# Designing a minibinder against NapD

The target is the chaperone NapD from *Paracoccus pantotrophus*.

Target sequence: MREPDRTPIQRRDILTGKLKQDSGGESRFLHISSAIVTARPDRAADLARHFATLPGTEVHAVQGAKIVLVLEGASVGEIRQPHGAISVMEGVFSANLVFEQILPADEREALS

Starting binder sequence: MEEALRRAKEILKNSTKIRDFERAVAHVLKYYVRNGLDDREELKRVLRMVAEVFKENIERKRNQ

All structures and changes in binding described here are computed predictions, not laboratory measurements.

## Helix 2 and the strands of NapD

Round 1 combines I18N, L47F and R48W. Should these mutations be made, recognition of NapD is predicted to deteriorate, so the start remains the running best. Originally, binder Ile18 in helix 2 rests on target Leu30, while in helix 3 Leu47 lies against target Phe99 and Arg48 grazes it. The variant cannot be placed reliably. A polar asparagine or larger aromatic rings may suit these hydrophobic contacts poorly, but their effects cannot be separated here.

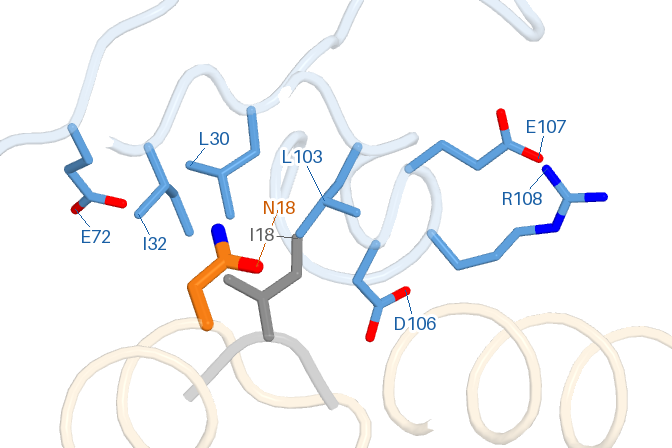
I18N, with the old side chain in gray, the new one in orange and target residues, including Leu30, Ile32 and Leu103, in blue. Throughout, dashed lines are the polar contacts of just the one model drawn; the description keeps to bonds found in a majority of the models.

In round 2, F21Y appears inconsequential for predicted binding and is not kept. Binder Phe21, in helix 2, sits among NapD's Ile32, Phe99 and Leu103. With tyrosine the binder docks differently, and the ring meets target Ile36 and Val68 while hydrogen bonding to Ser34. The added hydroxyl thus seems to be accommodated through a different arrangement.

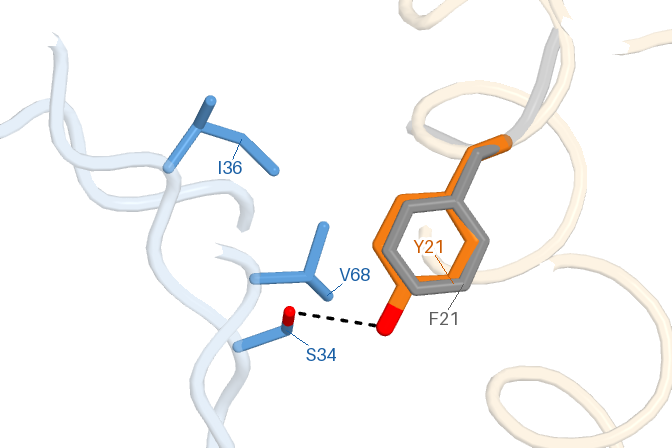
F21Y near target Ser34, Ile36 and Val68, with the old binder laid onto the new pose.

Round 3 brings F21S, A26Y and R34Y to helix 2. Modelled engagement of NapD wanes, and the set is dropped. Beforehand, binder Phe21 fills its hydrophobic patch, Ala26 lies against target His60 and Arg34 skims target Gln63. No dependable pose emerges for the variant. Losing the ring at 21 or crowding position 26 could each be responsible.

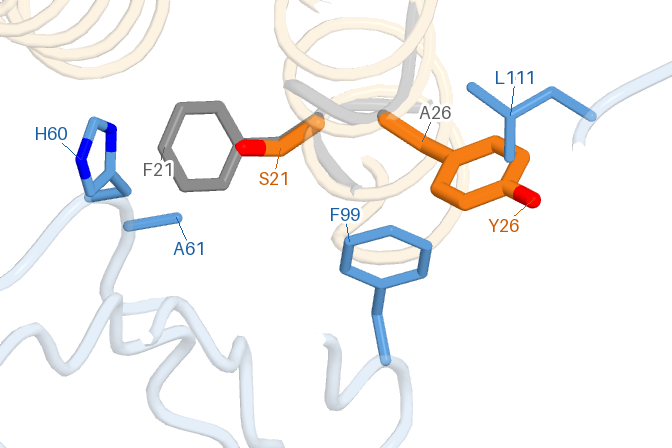
F21S and A26Y with target His60, Ala61 and Phe99, the old binder overlaid on the new pose.

After V25H, in round 4, the binder is expected to bind more loosely, so valine stays. Val25, in helix 2, only brushes NapD's Ser34 and Phe99, yet histidine leaves the binder's placement uncertain. A light contact need not mean spare room: this spot may not accept a larger, more polar ring.

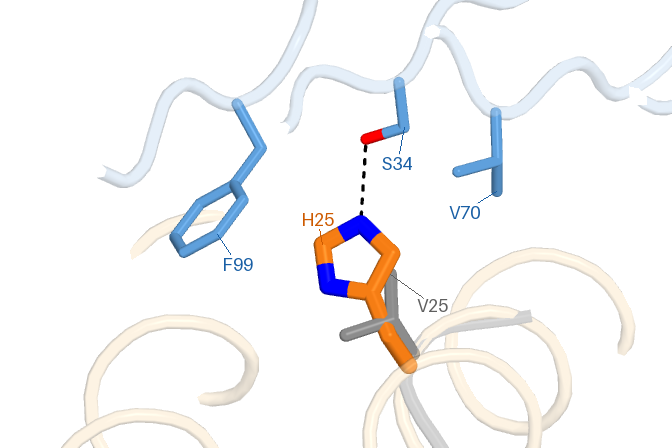
V25H beside target Ser34, Val70 and Phe99, with the old binder superimposed on the new pose.

For E22K, in round 5, the model expects binding to rise sharply, and this variant becomes the running best. Binder Glu22, in helix 2, touches target Val70 but holds its negative charge close to target Glu58 and Glu72. Lysine forms salt bridges with those glutamates and lies against target Ile32 and Val70. Turning repulsion into attraction probably explains the gain, which comes even though binder Lys17 leaves target Glu109 and binder Val33 leaves target Gln63.

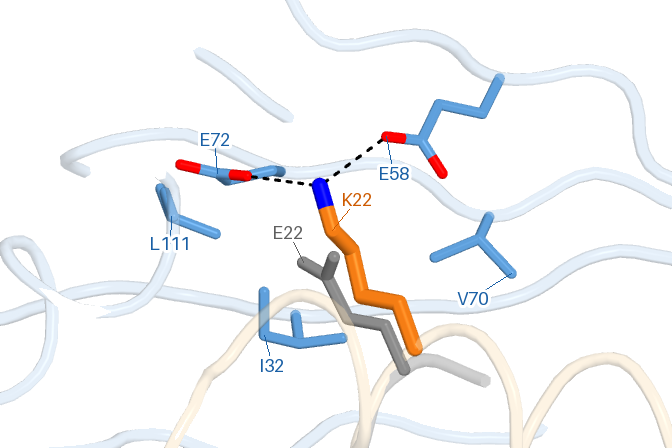
E22K among target Ile32, Glu58, Val70 and Glu72.

## The binder near NapD's Leu30 and C-terminal stretch

Round 6 tests I18V. Should it be made, predicted recognition continues essentially unaltered, and the running best stands. Binder Ile18 contacts NapD's Leu30, Glu107 and Leu111. The smaller valine keeps Leu30, meets target Asp106 and Glu109, and makes a backbone hydrogen bond to Asp106. Preserving the hydrophobic contact with Leu30 may be enough.

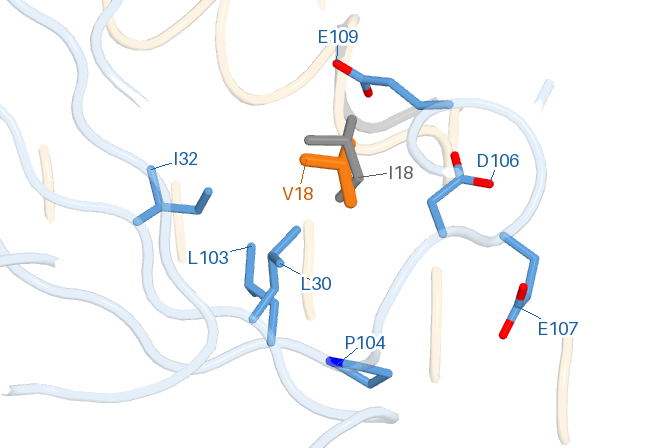
I18V with target Leu30, Asp106, Glu107 and Glu109.

In round 7, R62K appears neutral for modelled binding and is not carried forward. In the running best, Arg62 of helix 3 has no lasting partner on NapD, and lysine finds none either. Little change is reasonable when an unengaged side chain keeps its charge.

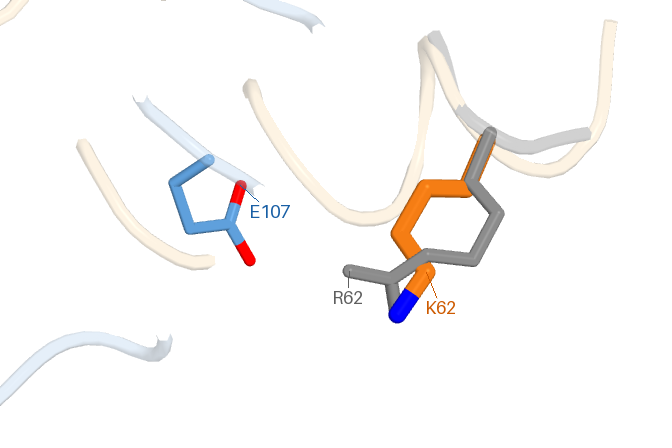
R62K near target Glu107.

Round 8 joins I18V, K30T and K55L. Predicted engagement intensifies slightly, and all three enter the running best. Binder Val18 retains target Leu30. Threonine at 30, in helix 2, keeps lysine's contact with target Ala61 but gives up Val68. Position 55, in helix 3, only grazes target Gln101 and Leu103 with either side chain. Elsewhere, binder Leu29 gains target Val98. These contacts offer no clear cause, and although I18V alone was neutral, no single mutation can be credited.

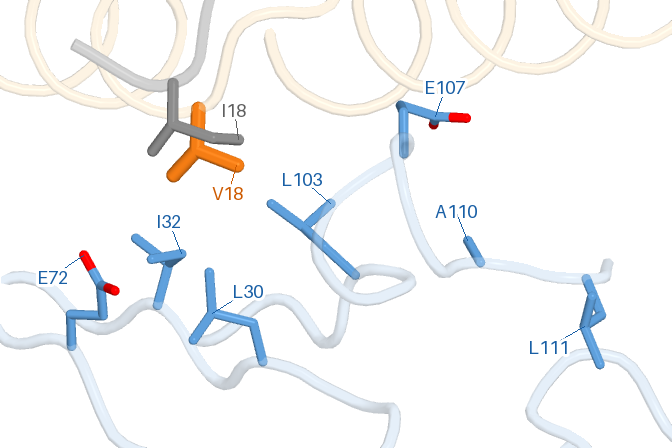
I18V with target Leu30, Ile32, Leu103 and Leu111.

## The end of helix 2 at NapD's Gln63

After R34Q, in round 9, the binder is predicted to bind much as before, so arginine stays. Binder Arg34 now leans on target Gln63, and glutamine keeps that contact while adding a hydrogen bond. Meanwhile, binder Val33 loses target Val68 and binder Ala51 loses target Phe99. A new hydrogen bond need not improve the whole interface.

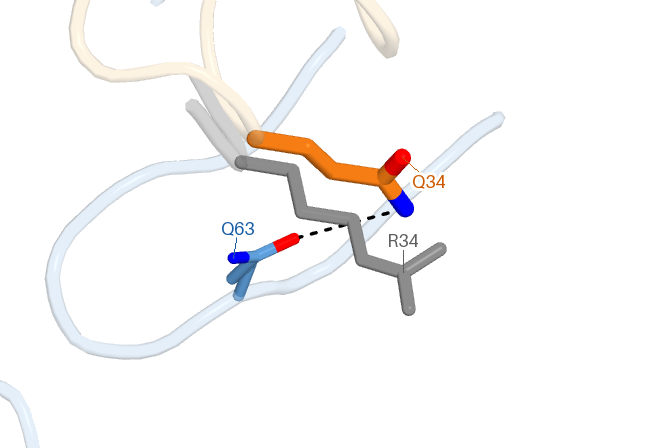
R34Q beside target Gln63.

For R34E, in round 10, the model expects binding to hold, and the running best is unchanged. Glutamate rests against target Gln63 as arginine does. That partner is uncharged, which may be why reversing the charge matters so little here compared with binder position 22.

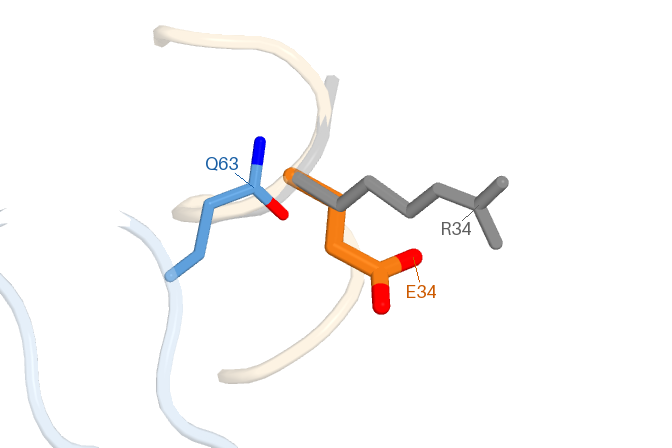
R34E beside target Gln63.

## Along helix 3

Round 11 introduces R62I. Should it be made, computed recognition stays about level, and it is not adopted. Binder Arg62 just reaches target Pro104, whereas isoleucine meets Ile9 near NapD's N-terminus. Binder Glu52 also gains a salt bridge to target Arg11, but contacts with target Val98 and Gln63 disappear. The gains and losses may cancel.

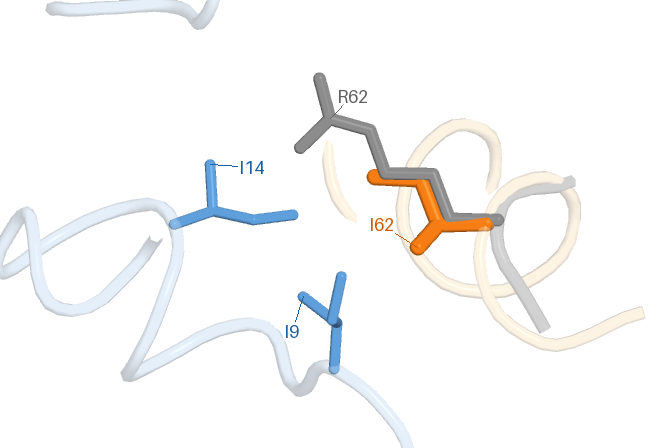
R62I near target Ile9 and Ile14, with the old binder laid onto the new pose.

In round 12, V53E appears to make no real difference to predicted binding and is left behind. Neither valine nor glutamate at binder position 53 keeps a contact with NapD, so the new charge presumably lies outside the interface.

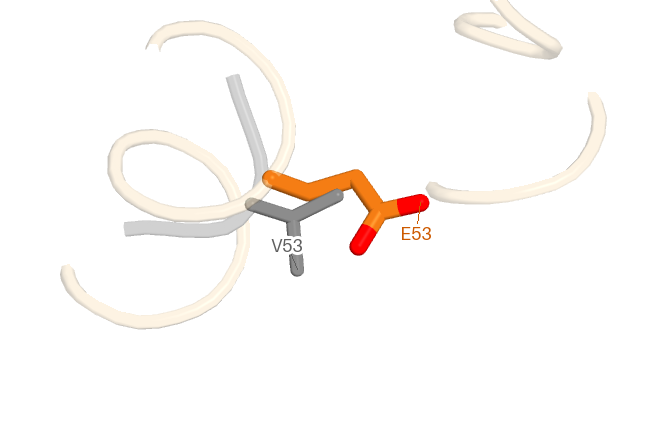
V53E, with no target residue close enough to be drawn.

With R48M, in round 13, modelled engagement persists about unchanged, and Arg48 is retained. Methionine, like arginine, only skims target Phe99. Both are long and flexible, and the positive charge seems dispensable.

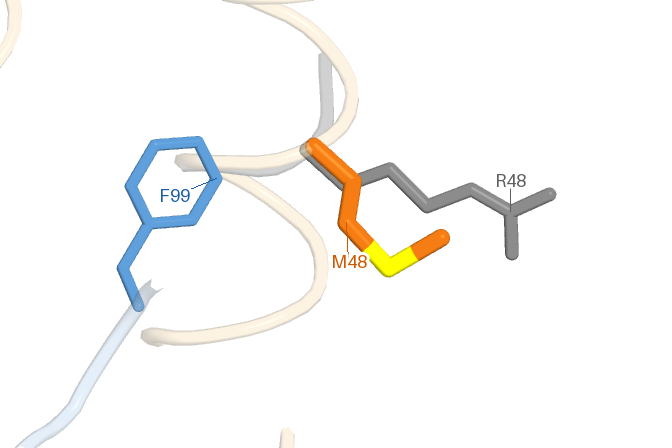
R48M near target Phe99.

After R48W, in round 14, the binder is expected to bind more loosely, and the mutation is discarded. Where arginine grazes target Phe99, tryptophan presses against it and against NapD's Met1, Glu3 and Pro4. The binder shifts, and its Ala51 loses Phe99. The rigid, bulky ring may disturb the seating of helix 3 despite making more contact itself. It could also have contributed to the result of round 1.

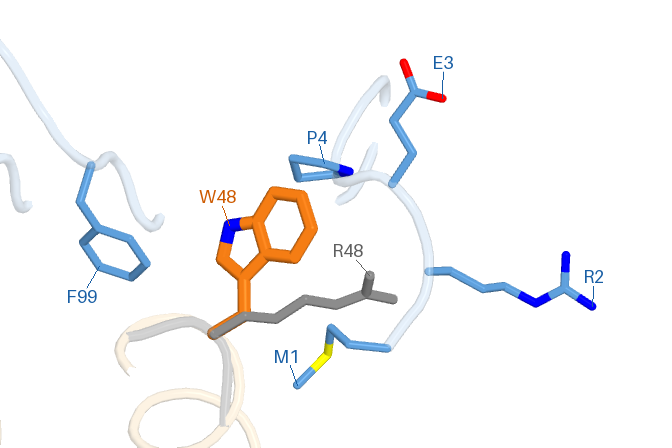
R48W with target Met1, Glu3, Pro4 and Phe99, the old binder overlaid on the new pose.

## The patch around NapD's Ile36 and Val68

For T30V, V33Y and R62S together, in round 15, the model expects binding to fall steeply, and none is kept. Binder position 30 trades target Ala61 for Val68, while position 62 stays marginal. Binder Val33, in helix 2, nestles among NapD's Ile36, Gln63, Lys66 and Val68. Tyrosine there hydrogen bonds to Gln63 but loses Ile36, as does the binder's neighboring Tyr32. Disrupted packing around Ile36 is a plausible cause, though no mutation is tested separately.

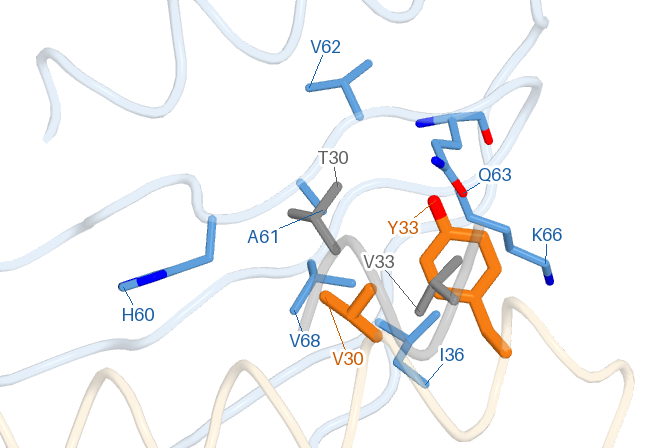
V33Y and T30V with target Ile36, Ala61, Gln63, Lys66 and Val68.

Round 16 tests L29V. Should it be made, recognition is predicted to improve, and this variant becomes the running best. Binder Leu29, in helix 2, touches NapD's Ser34, Ile36, Val68 and Val98, while valine keeps only Ile36 and Val68. The contacts alone do not explain the gain. Perhaps a shorter side chain lets the helix settle more comfortably on the strands.

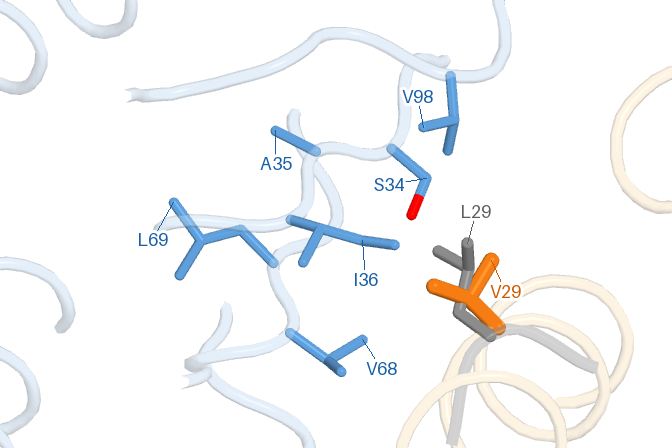
L29V among target Ser34, Ile36, Val68 and Val98.

## The N-terminal turns of helix 2

In round 17, R23E appears immaterial to computed binding and is not retained. Neither side chain at binder position 23 holds a contact with NapD. Nearby, binder Arg19 gains a salt bridge to target Glu58 while binder Lys22 loses its packing against that residue, with no evident net effect.

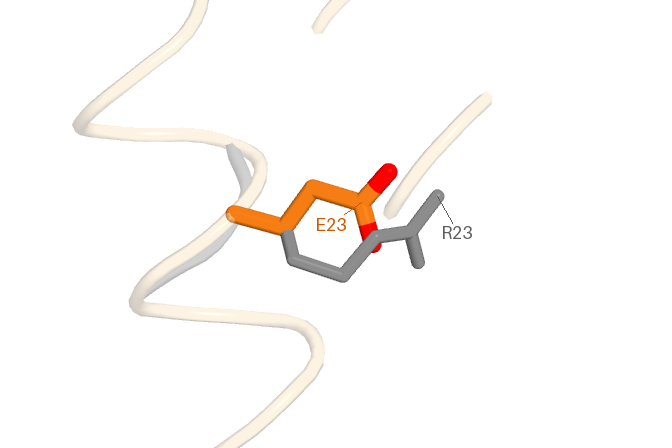
R23E, with no target residue near enough to show.

With V18Y, in round 18, predicted engagement remains much the same, so valine stays. Tyrosine preserves valine's contact with target Leu30, extends to Leu103 and Glu109, and hydrogen bonds to the backbone of target Pro104. Binder position 18 seems to have room for a large side chain without profiting from it.

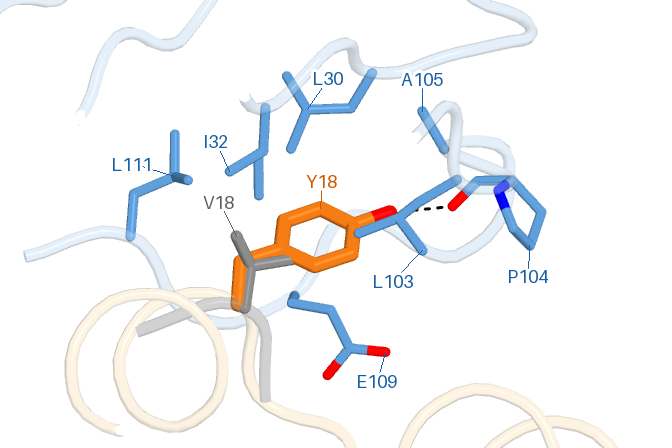
V18Y with target Leu30, Leu103, Pro104 and Glu109.

## The whole interface

The overall best design comes from round 16 and carries I18V, E22K, L29V, K30T and K55L. It is predicted to bind far better than the start, with a confidently modelled interface.

Final sequence: MEEALRRAKEILKNSTKVRDFKRAVAHVVTYYVRNGLDDREELKRVLRMVAEVFLENIERKRNQ

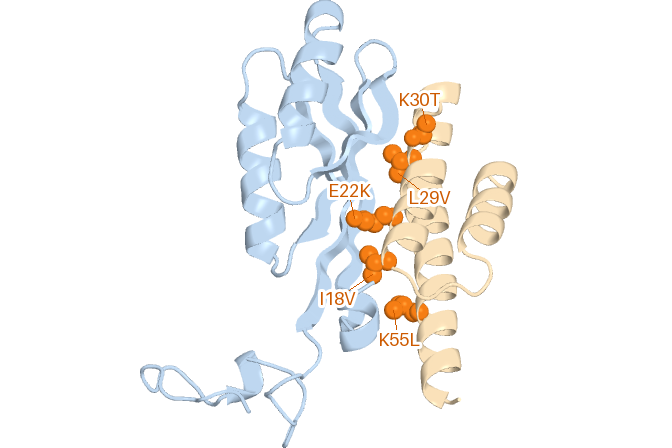
The final complex, with NapD in pale blue, the binder in pale orange and side chains that differ from the start as orange spheres.

The predictions favor a largely hydrophobic face laid across NapD's strands, with a positive side chain at binder position 22 to meet target Glu58 and Glu72. Along helix 2, they favor an aromatic ring at 21, where phenylalanine covers target Ile32, Phe99 and Leu103, and compact valines at 25 and 29. The best design also keeps Ala26, Thr30 and Val33 small, although these were changed only in combinations. From helix 3, binder Leu43, Leu47, Ala51 and Phe54 supply nonpolar contacts along target Val98, Phe99 and Leu103.

Binder position 18 accepts isoleucine, valine or tyrosine against target Leu30, and positions 23, 34, 53 and 62 tolerate the single mutations tried. The predictions argue against a negative charge at 22, histidine at 25 and tryptophan at 48, and, more tentatively, against changes that pull helix 2 away from target Ile36.